Researcher: The target is a bacterial anti-sigma factor antagonist, and the binder is an antibody Fv, numbered sequentially along each chain.

Target: MPMKINRRQQNGVTILDLSGTITVGEGDIELREAVNDEMENGTRNLLLNCASVTTIDSAGVGGLVSSYTTAQKRGGNLKLLNLSQRANNLLVITKLMSVFEIHDDEKEAVASF

Starting design: VH: QVQLKESGPGLVAPSQSLSITCTVSGFSLTRYTVNWVRQPPGKGLEWLGMILSGGSTLYNSALKSRLSISKDNSKSQVFLKMNSLHTDDTARYYCARNERSAMAYWGQGTTLTVSS VL: DIQMTQSPASLSASVGETVTITCRASGNVEDLVAWYQQKQGKSPQLLVYYADNLADGVPSRFSGSGSGTQYSLKINSLQPEDFGSYYCQHSLLIPHTFGGGTKLEIK

How does it sit?

Modeller: Every structure and binding change here is a computer prediction, not a measurement. VL lies against the target's helical residues V65, T69, Q72 and K73, and against its loop at K95, L96 and S98. VH also touches S98, and hydrogen-bonds to the target's Y68 and the backbone of S112.

Researcher: VH L58, in CDR-H2, rests against the target's S98. Does VH L58Y send predicted binding up, down or leave it flat?

Modeller: Down. The mutant has no reliable pose, so contacts can't explain the loss. A rigid aromatic ring may fit poorly beside this loop.

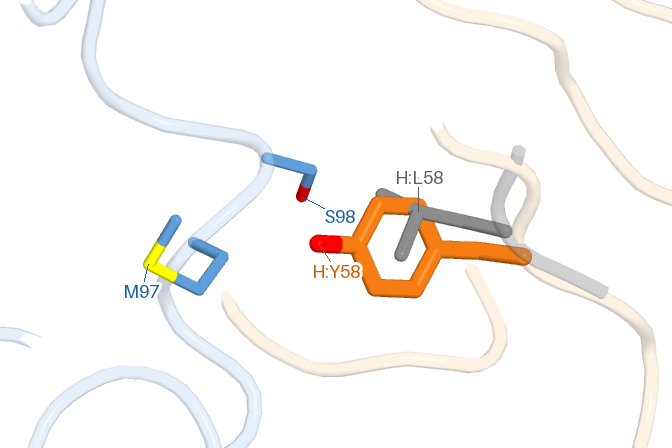
VH L58Y near the target's M97 and S98, with the old side chain gray, the new one orange and target residues blue. These views use one predicted model apiece and draw its polar contacts as dashes; the text goes by what most predictions agree on, which may be fewer bonds.

Researcher: VL L93, in CDR-L3, packs against the target's K95 and L96. Does VL L93Q cost us anything?

Modeller: No, it brings a large predicted gain and becomes the best design so far. Glutamine keeps only the L96 contact, VL L92 picks up the target's V65, and VH R31 loses its bond to S112. A polar tip may suit this loop better, though the contacts hardly explain so large a gain.

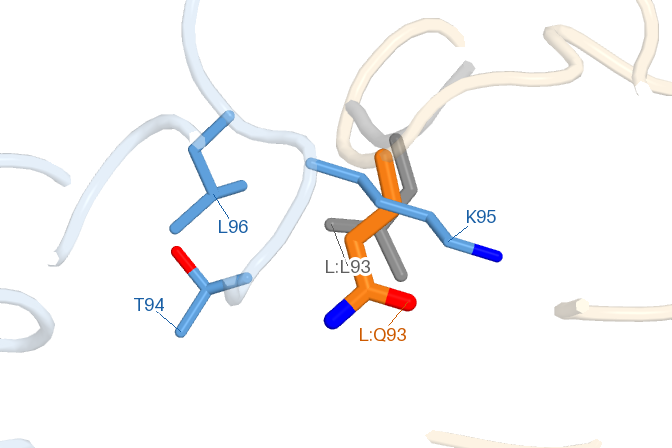
VL L93Q beside the target's T94, K95 and L96.

Researcher: VL E30, in CDR-L1, touches the target's V65, and VL L92 touches V65 and L96. Do VL E30N and L92N together weaken or strengthen the association?

Modeller: They weaken it greatly in the prediction. Both asparagines only graze the target, and new VH contacts with its V99, E108 and S112 don't compensate. Short polar side chains probably cover this hydrophobic patch poorly, but I can't divide the blame.

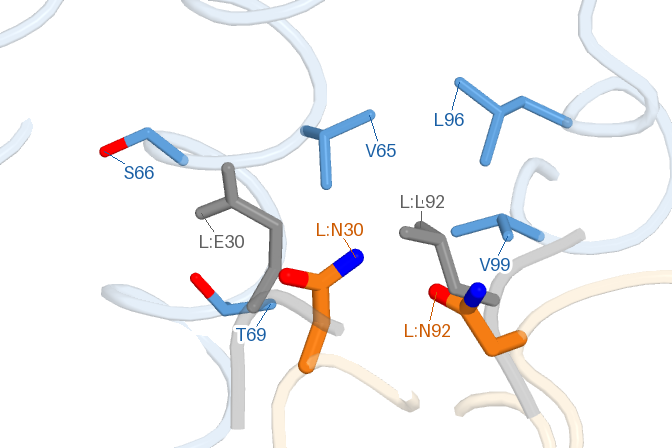
VL E30N and L92N with the target's V65, S66, T69, L96 and V99.

Researcher: Does VL L92F alone, replacing the leucine against V65 and L96, leave binding intact?

Modeller: No, it impairs predicted binding. Phenylalanine touches the same two residues, and VH R100 gains a hydrogen bond to the target's Q72 backbone, so the contacts leave the loss unexplained. We keep leucine.

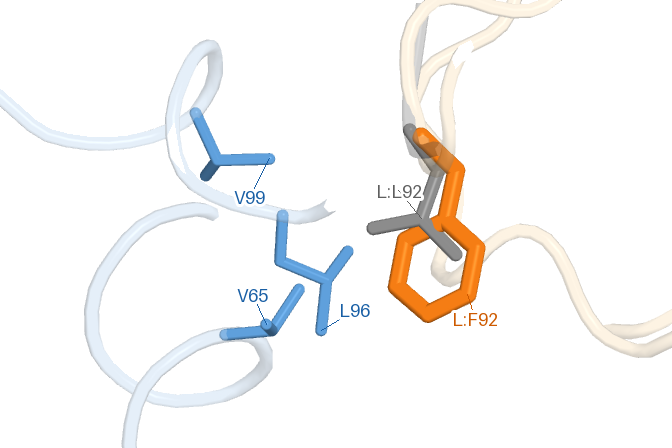
VL L92F with the target's V65, L96 and V99.

Researcher: VH S101, in CDR-H3, hydrogen-bonds to the target's Y68. Should VH S101N be considered a gain-of-binding mutant?

Modeller: Yes, it gains predicted binding and is now the best design so far. Asparagine keeps that bond, packs against Y68 and also bonds to the target's V99 backbone, while VL L32 gains contact with V99. The longer amide seems to bridge helix and loop where serine falls short.

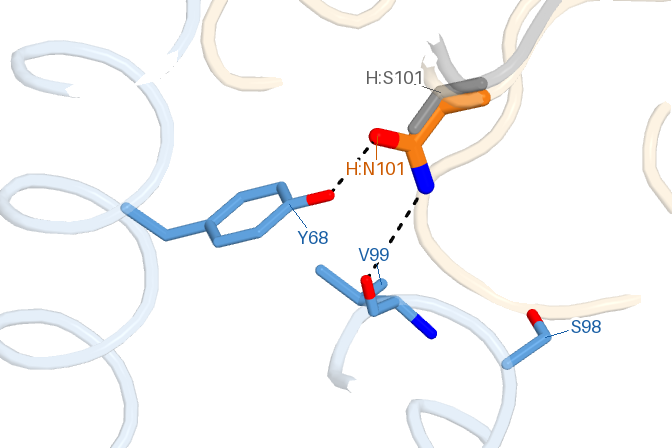
VH S101N with the target's Y68, S98 and V99.

Researcher: Rate VL E30F with VL L92F, replacing the glutamate on the target's V65 and the leucine on V65 and L96: helps, hurts or neutral?

Modeller: The pair helps predicted binding, and both swaps join the best design so far. VL F30 covers the target's G62 and V65, VL F92 covers V65 and L96, and VL Q93 gains a bond to the T94 backbone. Glycine has no side chain, so it plausibly leaves room for a ring to lie against the helix. Since L92F alone hurt, its value may depend on its neighbours, but E30F has no separate test.

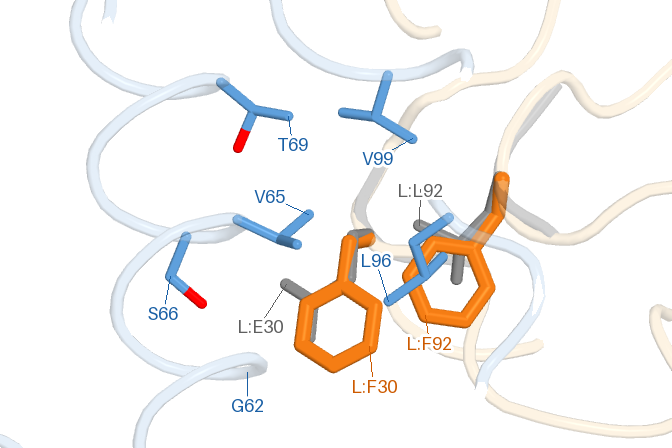
VL E30F and L92F with the target's G62, V65, S66, T69, L96 and V99.

Researcher: VH R100, in CDR-H3, now hydrogen-bonds to the target's N77 and the backbones of Q72 and G76. With VH R100K, is binding up, down or flat?

Modeller: Flat in the prediction, so arginine stays. Lysine only brushes N77, which suggests those particular bonds are dispensable when a long, positive side chain remains.

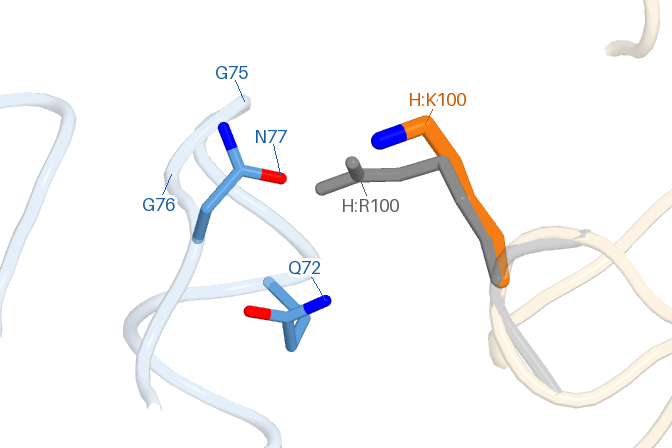
VH R100K near the target's Q72, G75, G76 and N77.

Researcher: Does VH R100I, replacing that same hydrogen-bonding arginine, cost us anything?

Modeller: Yes, predicted binding drops. Isoleucine makes no lasting contact with the target. Given the lysine result, length or positive charge probably matters here, perhaps because backbone carbonyls near a helix end favor a nearby cation.

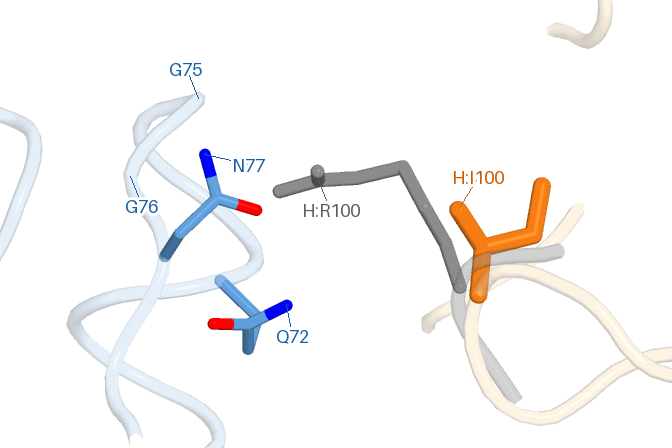
VH R100I near the target's Q72, G75, G76 and N77.

Researcher: VL I94 packs against the target's K95, and their backbones share a hydrogen bond. Does VL I94E weaken or strengthen the association?

Modeller: Neither, as modelled, and we keep isoleucine. Glutamate preserves both contacts and adds a bond to the target's S98. The backbone bond needs no particular side chain, which may explain the tolerance.

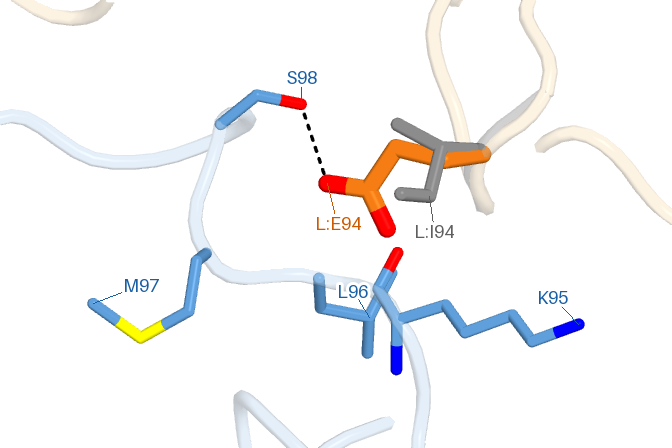
VL I94E with the target's K95, L96, M97 and S98.

Researcher: VH N101 packs against the target's Y68 and bonds to both Y68 and the V99 backbone. Does VH N101L leave binding intact?

Modeller: No, predicted binding suffers. Leucine touches Y68 and V99, but its side chain can't hydrogen-bond, and neighbouring VH R100 loses its bonds too. As the two residues are similar in size, asparagine's advantage probably lies in its polar amide.

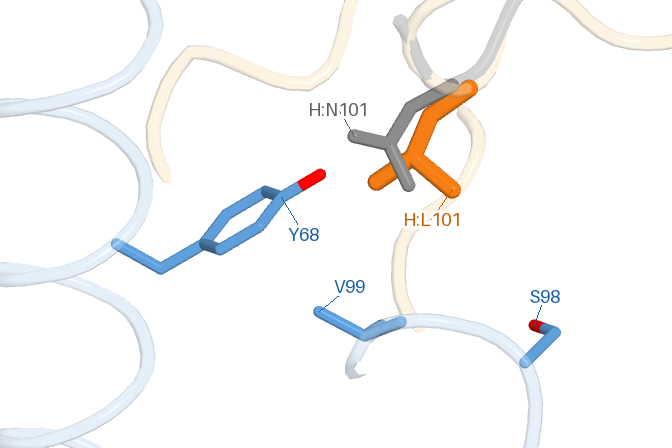
VH N101L with the target's Y68, S98 and V99.

Researcher: VL D52, in CDR-L2, forms a salt bridge with the target's K73. Is VL D52E a gain-of-binding mutant?

Modeller: No, the predicted effect is neutral, and aspartate stays. Glutamate keeps the bridge and adds packing against K73. The flexible lysine can apparently accommodate either length of acid.

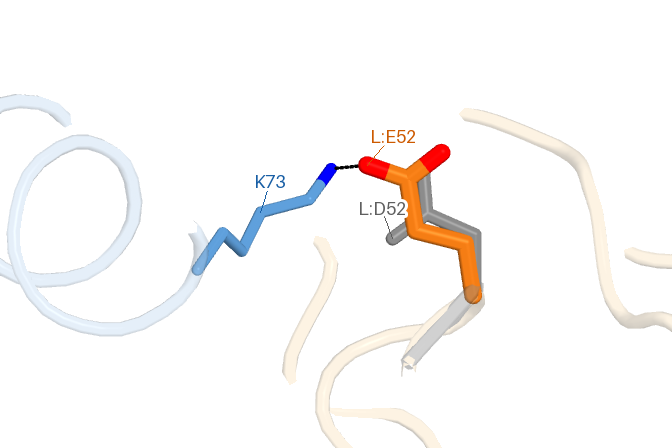
VL D52E beside the target's K73.

Researcher: VL F30 lies on the target's G62 and V65, and VL F92 on V65 and L96. How do you rate VL F30L with F92L?

Modeller: They hurt predicted binding badly. VL L30 reaches only V65, and VL L92 only L96. VH R100 loses its bonds, though VL Y50 gains one to the target's Y68. Hydrophobicity alone seems insufficient, since the leucines cover less of the patch. Leucine served at 92 earlier, so the trouble may lie at 30 or in the combination.

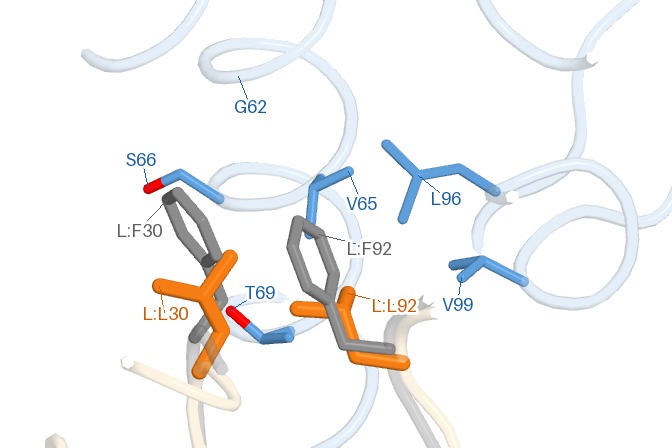
VL F30L and F92L with the target's G62, V65, S66, T69, L96 and V99.

Researcher: In the best design so far, VH R31 in CDR-H1 bonds to the target's S112 backbone, and VL D31 in CDR-L1 forms a salt bridge with K73. Up, down or flat for VH R31Y with VL D31N?

Modeller: Far down in the prediction. Tyrosine packs against the target's E108, A111 and S112, but asparagine finds no stable partner. VH R100 rearranges its bonds, and VH L52 meets the target's M97. Losing the charge pairing with K73 is a plausible cause, though either swap could be responsible.

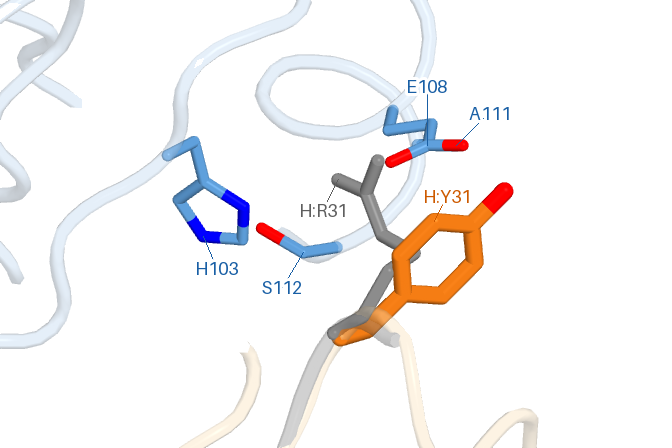
VH R31Y near the target's H103, E108, A111 and S112, with the old binder laid onto the new pose.

Researcher: Does VH L58M, replacing the leucine against the target's S98, cost us anything?

Modeller: No, predicted binding holds, and leucine stays. Methionine touches the target's M97 instead, and VL D1 loses its salt bridge with K95, so that bridge looks inessential. A flexible chain may adapt here where tyrosine's ring could not.

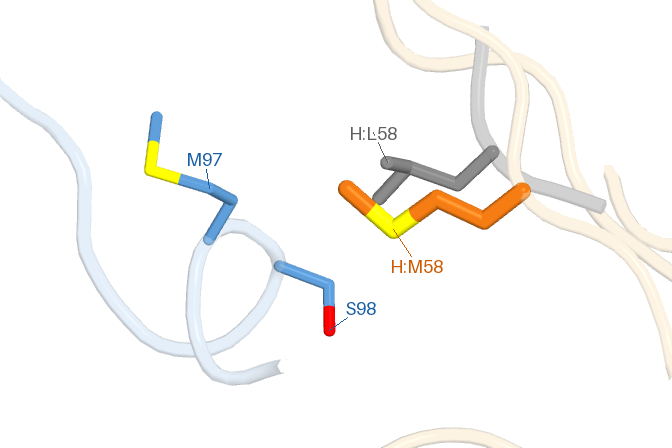
VH L58M with the target's M97 and S98.

Researcher: Does VL D52W, replacing the aspartate paired with the target's K73, weaken or strengthen the association?

Modeller: It is predicted to weaken it sharply. Tryptophan lies against K73 but can't form a salt bridge, and VH R100 loses its bond to the Q72 backbone. Since glutamate was tolerated, the negative charge probably matters, although tryptophan's bulk could contribute.

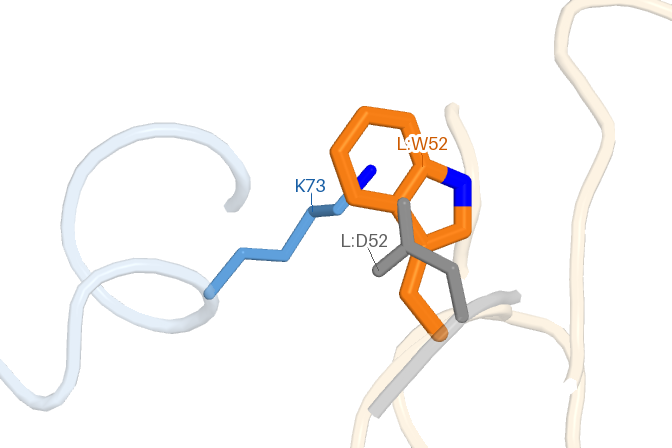
VL D52W beside the target's K73.

Researcher: VL L32 touches the target's T69 and V99. VL Y50 packs against Q72 and K73 and hydrogen-bonds to Q72. Do VL L32W and Y50W together leave binding intact?

Modeller: No, the modelled loss is large. VL W32 contacts Y68 and V99 and bonds to T69, while VL W50 keeps the packing but not the Q72 bond. VL I94 gains the target's M97, but VH R100 loses its bonds to G76 and N77, and VH N101 its bond to V99. The two bulky rings may crowd CDR-H3, though neither is tested alone.

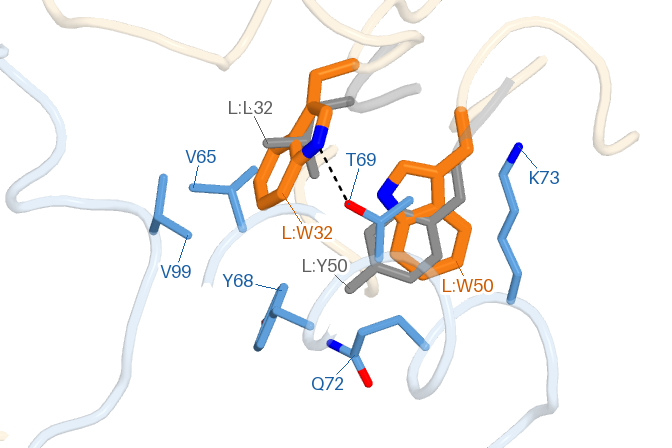
VL L32W and Y50W with the target's V65, Y68, T69, Q72, K73 and V99.

Researcher: Take VH L58F with VL Y50R, replacing the leucine on the target's S98 and the tyrosine on Q72 and K73. Is that a gain-of-binding mutant?

Modeller: No, predicted binding falls steeply, and the pose is too uncertain to read contacts from. Arginine might repel K73, and the ring at VH 58 recalls the tyrosine mutant, but both explanations are guesses.

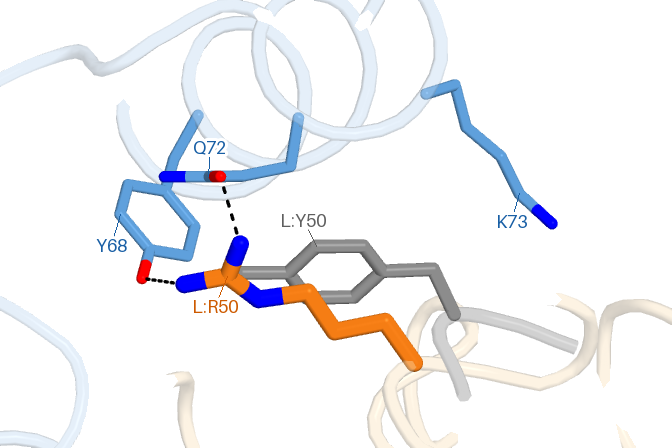
VL Y50R near the target's Y68, Q72 and K73.

Researcher: Which design comes out best overall?

Modeller: The one carrying VH S101N and VL E30F, L92F and L93Q. Its predicted binding is far better than the starting design's, and its modelled interface is confident.

Final design: VH: QVQLKESGPGLVAPSQSLSITCTVSGFSLTRYTVNWVRQPPGKGLEWLGMILSGGSTLYNSALKSRLSISKDNSKSQVFLKMNSLHTDDTARYYCARNERNAMAYWGQGTTLTVSS VL: DIQMTQSPASLSASVGETVTITCRASGNVFDLVAWYQQKQGKSPQLLVYYADNLADGVPSRFSGSGSGTQYSLKINSLQPEDFGSYYCQHSFQIPHTFGGGTKLEIK

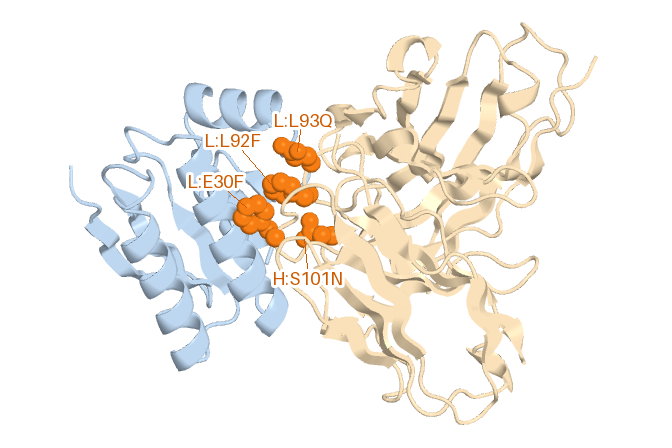
The whole final complex, with the target pale blue, the binder pale orange and side chains that differ from the start as orange spheres.

Researcher: So what does this target want from a binder?

Modeller: The predictions favor broad hydrophobic cover over the target's G62, V65 and L96, best supplied by phenylalanines at VL 30 and 92 together. They favor glutamine at VL 93 beside the target's T94 and L96, and asparagine at VH 101 linking Y68 to the V99 backbone. The target's K73 is best met by an acid at VL 52, probably supported by VL D31. VH 100 suits arginine or lysine, VH 58 takes leucine or methionine, and VL 94 accepts isoleucine or glutamate.

The predictions disfavor aliphatic replacements at VH 100 and 101, tyrosine at VH 58, tryptophan at VL 52, and paired asparagines or leucines at VL 30 and 92. They also favor keeping VL L32 and Y50 over larger residues, though that evidence comes only from double swaps.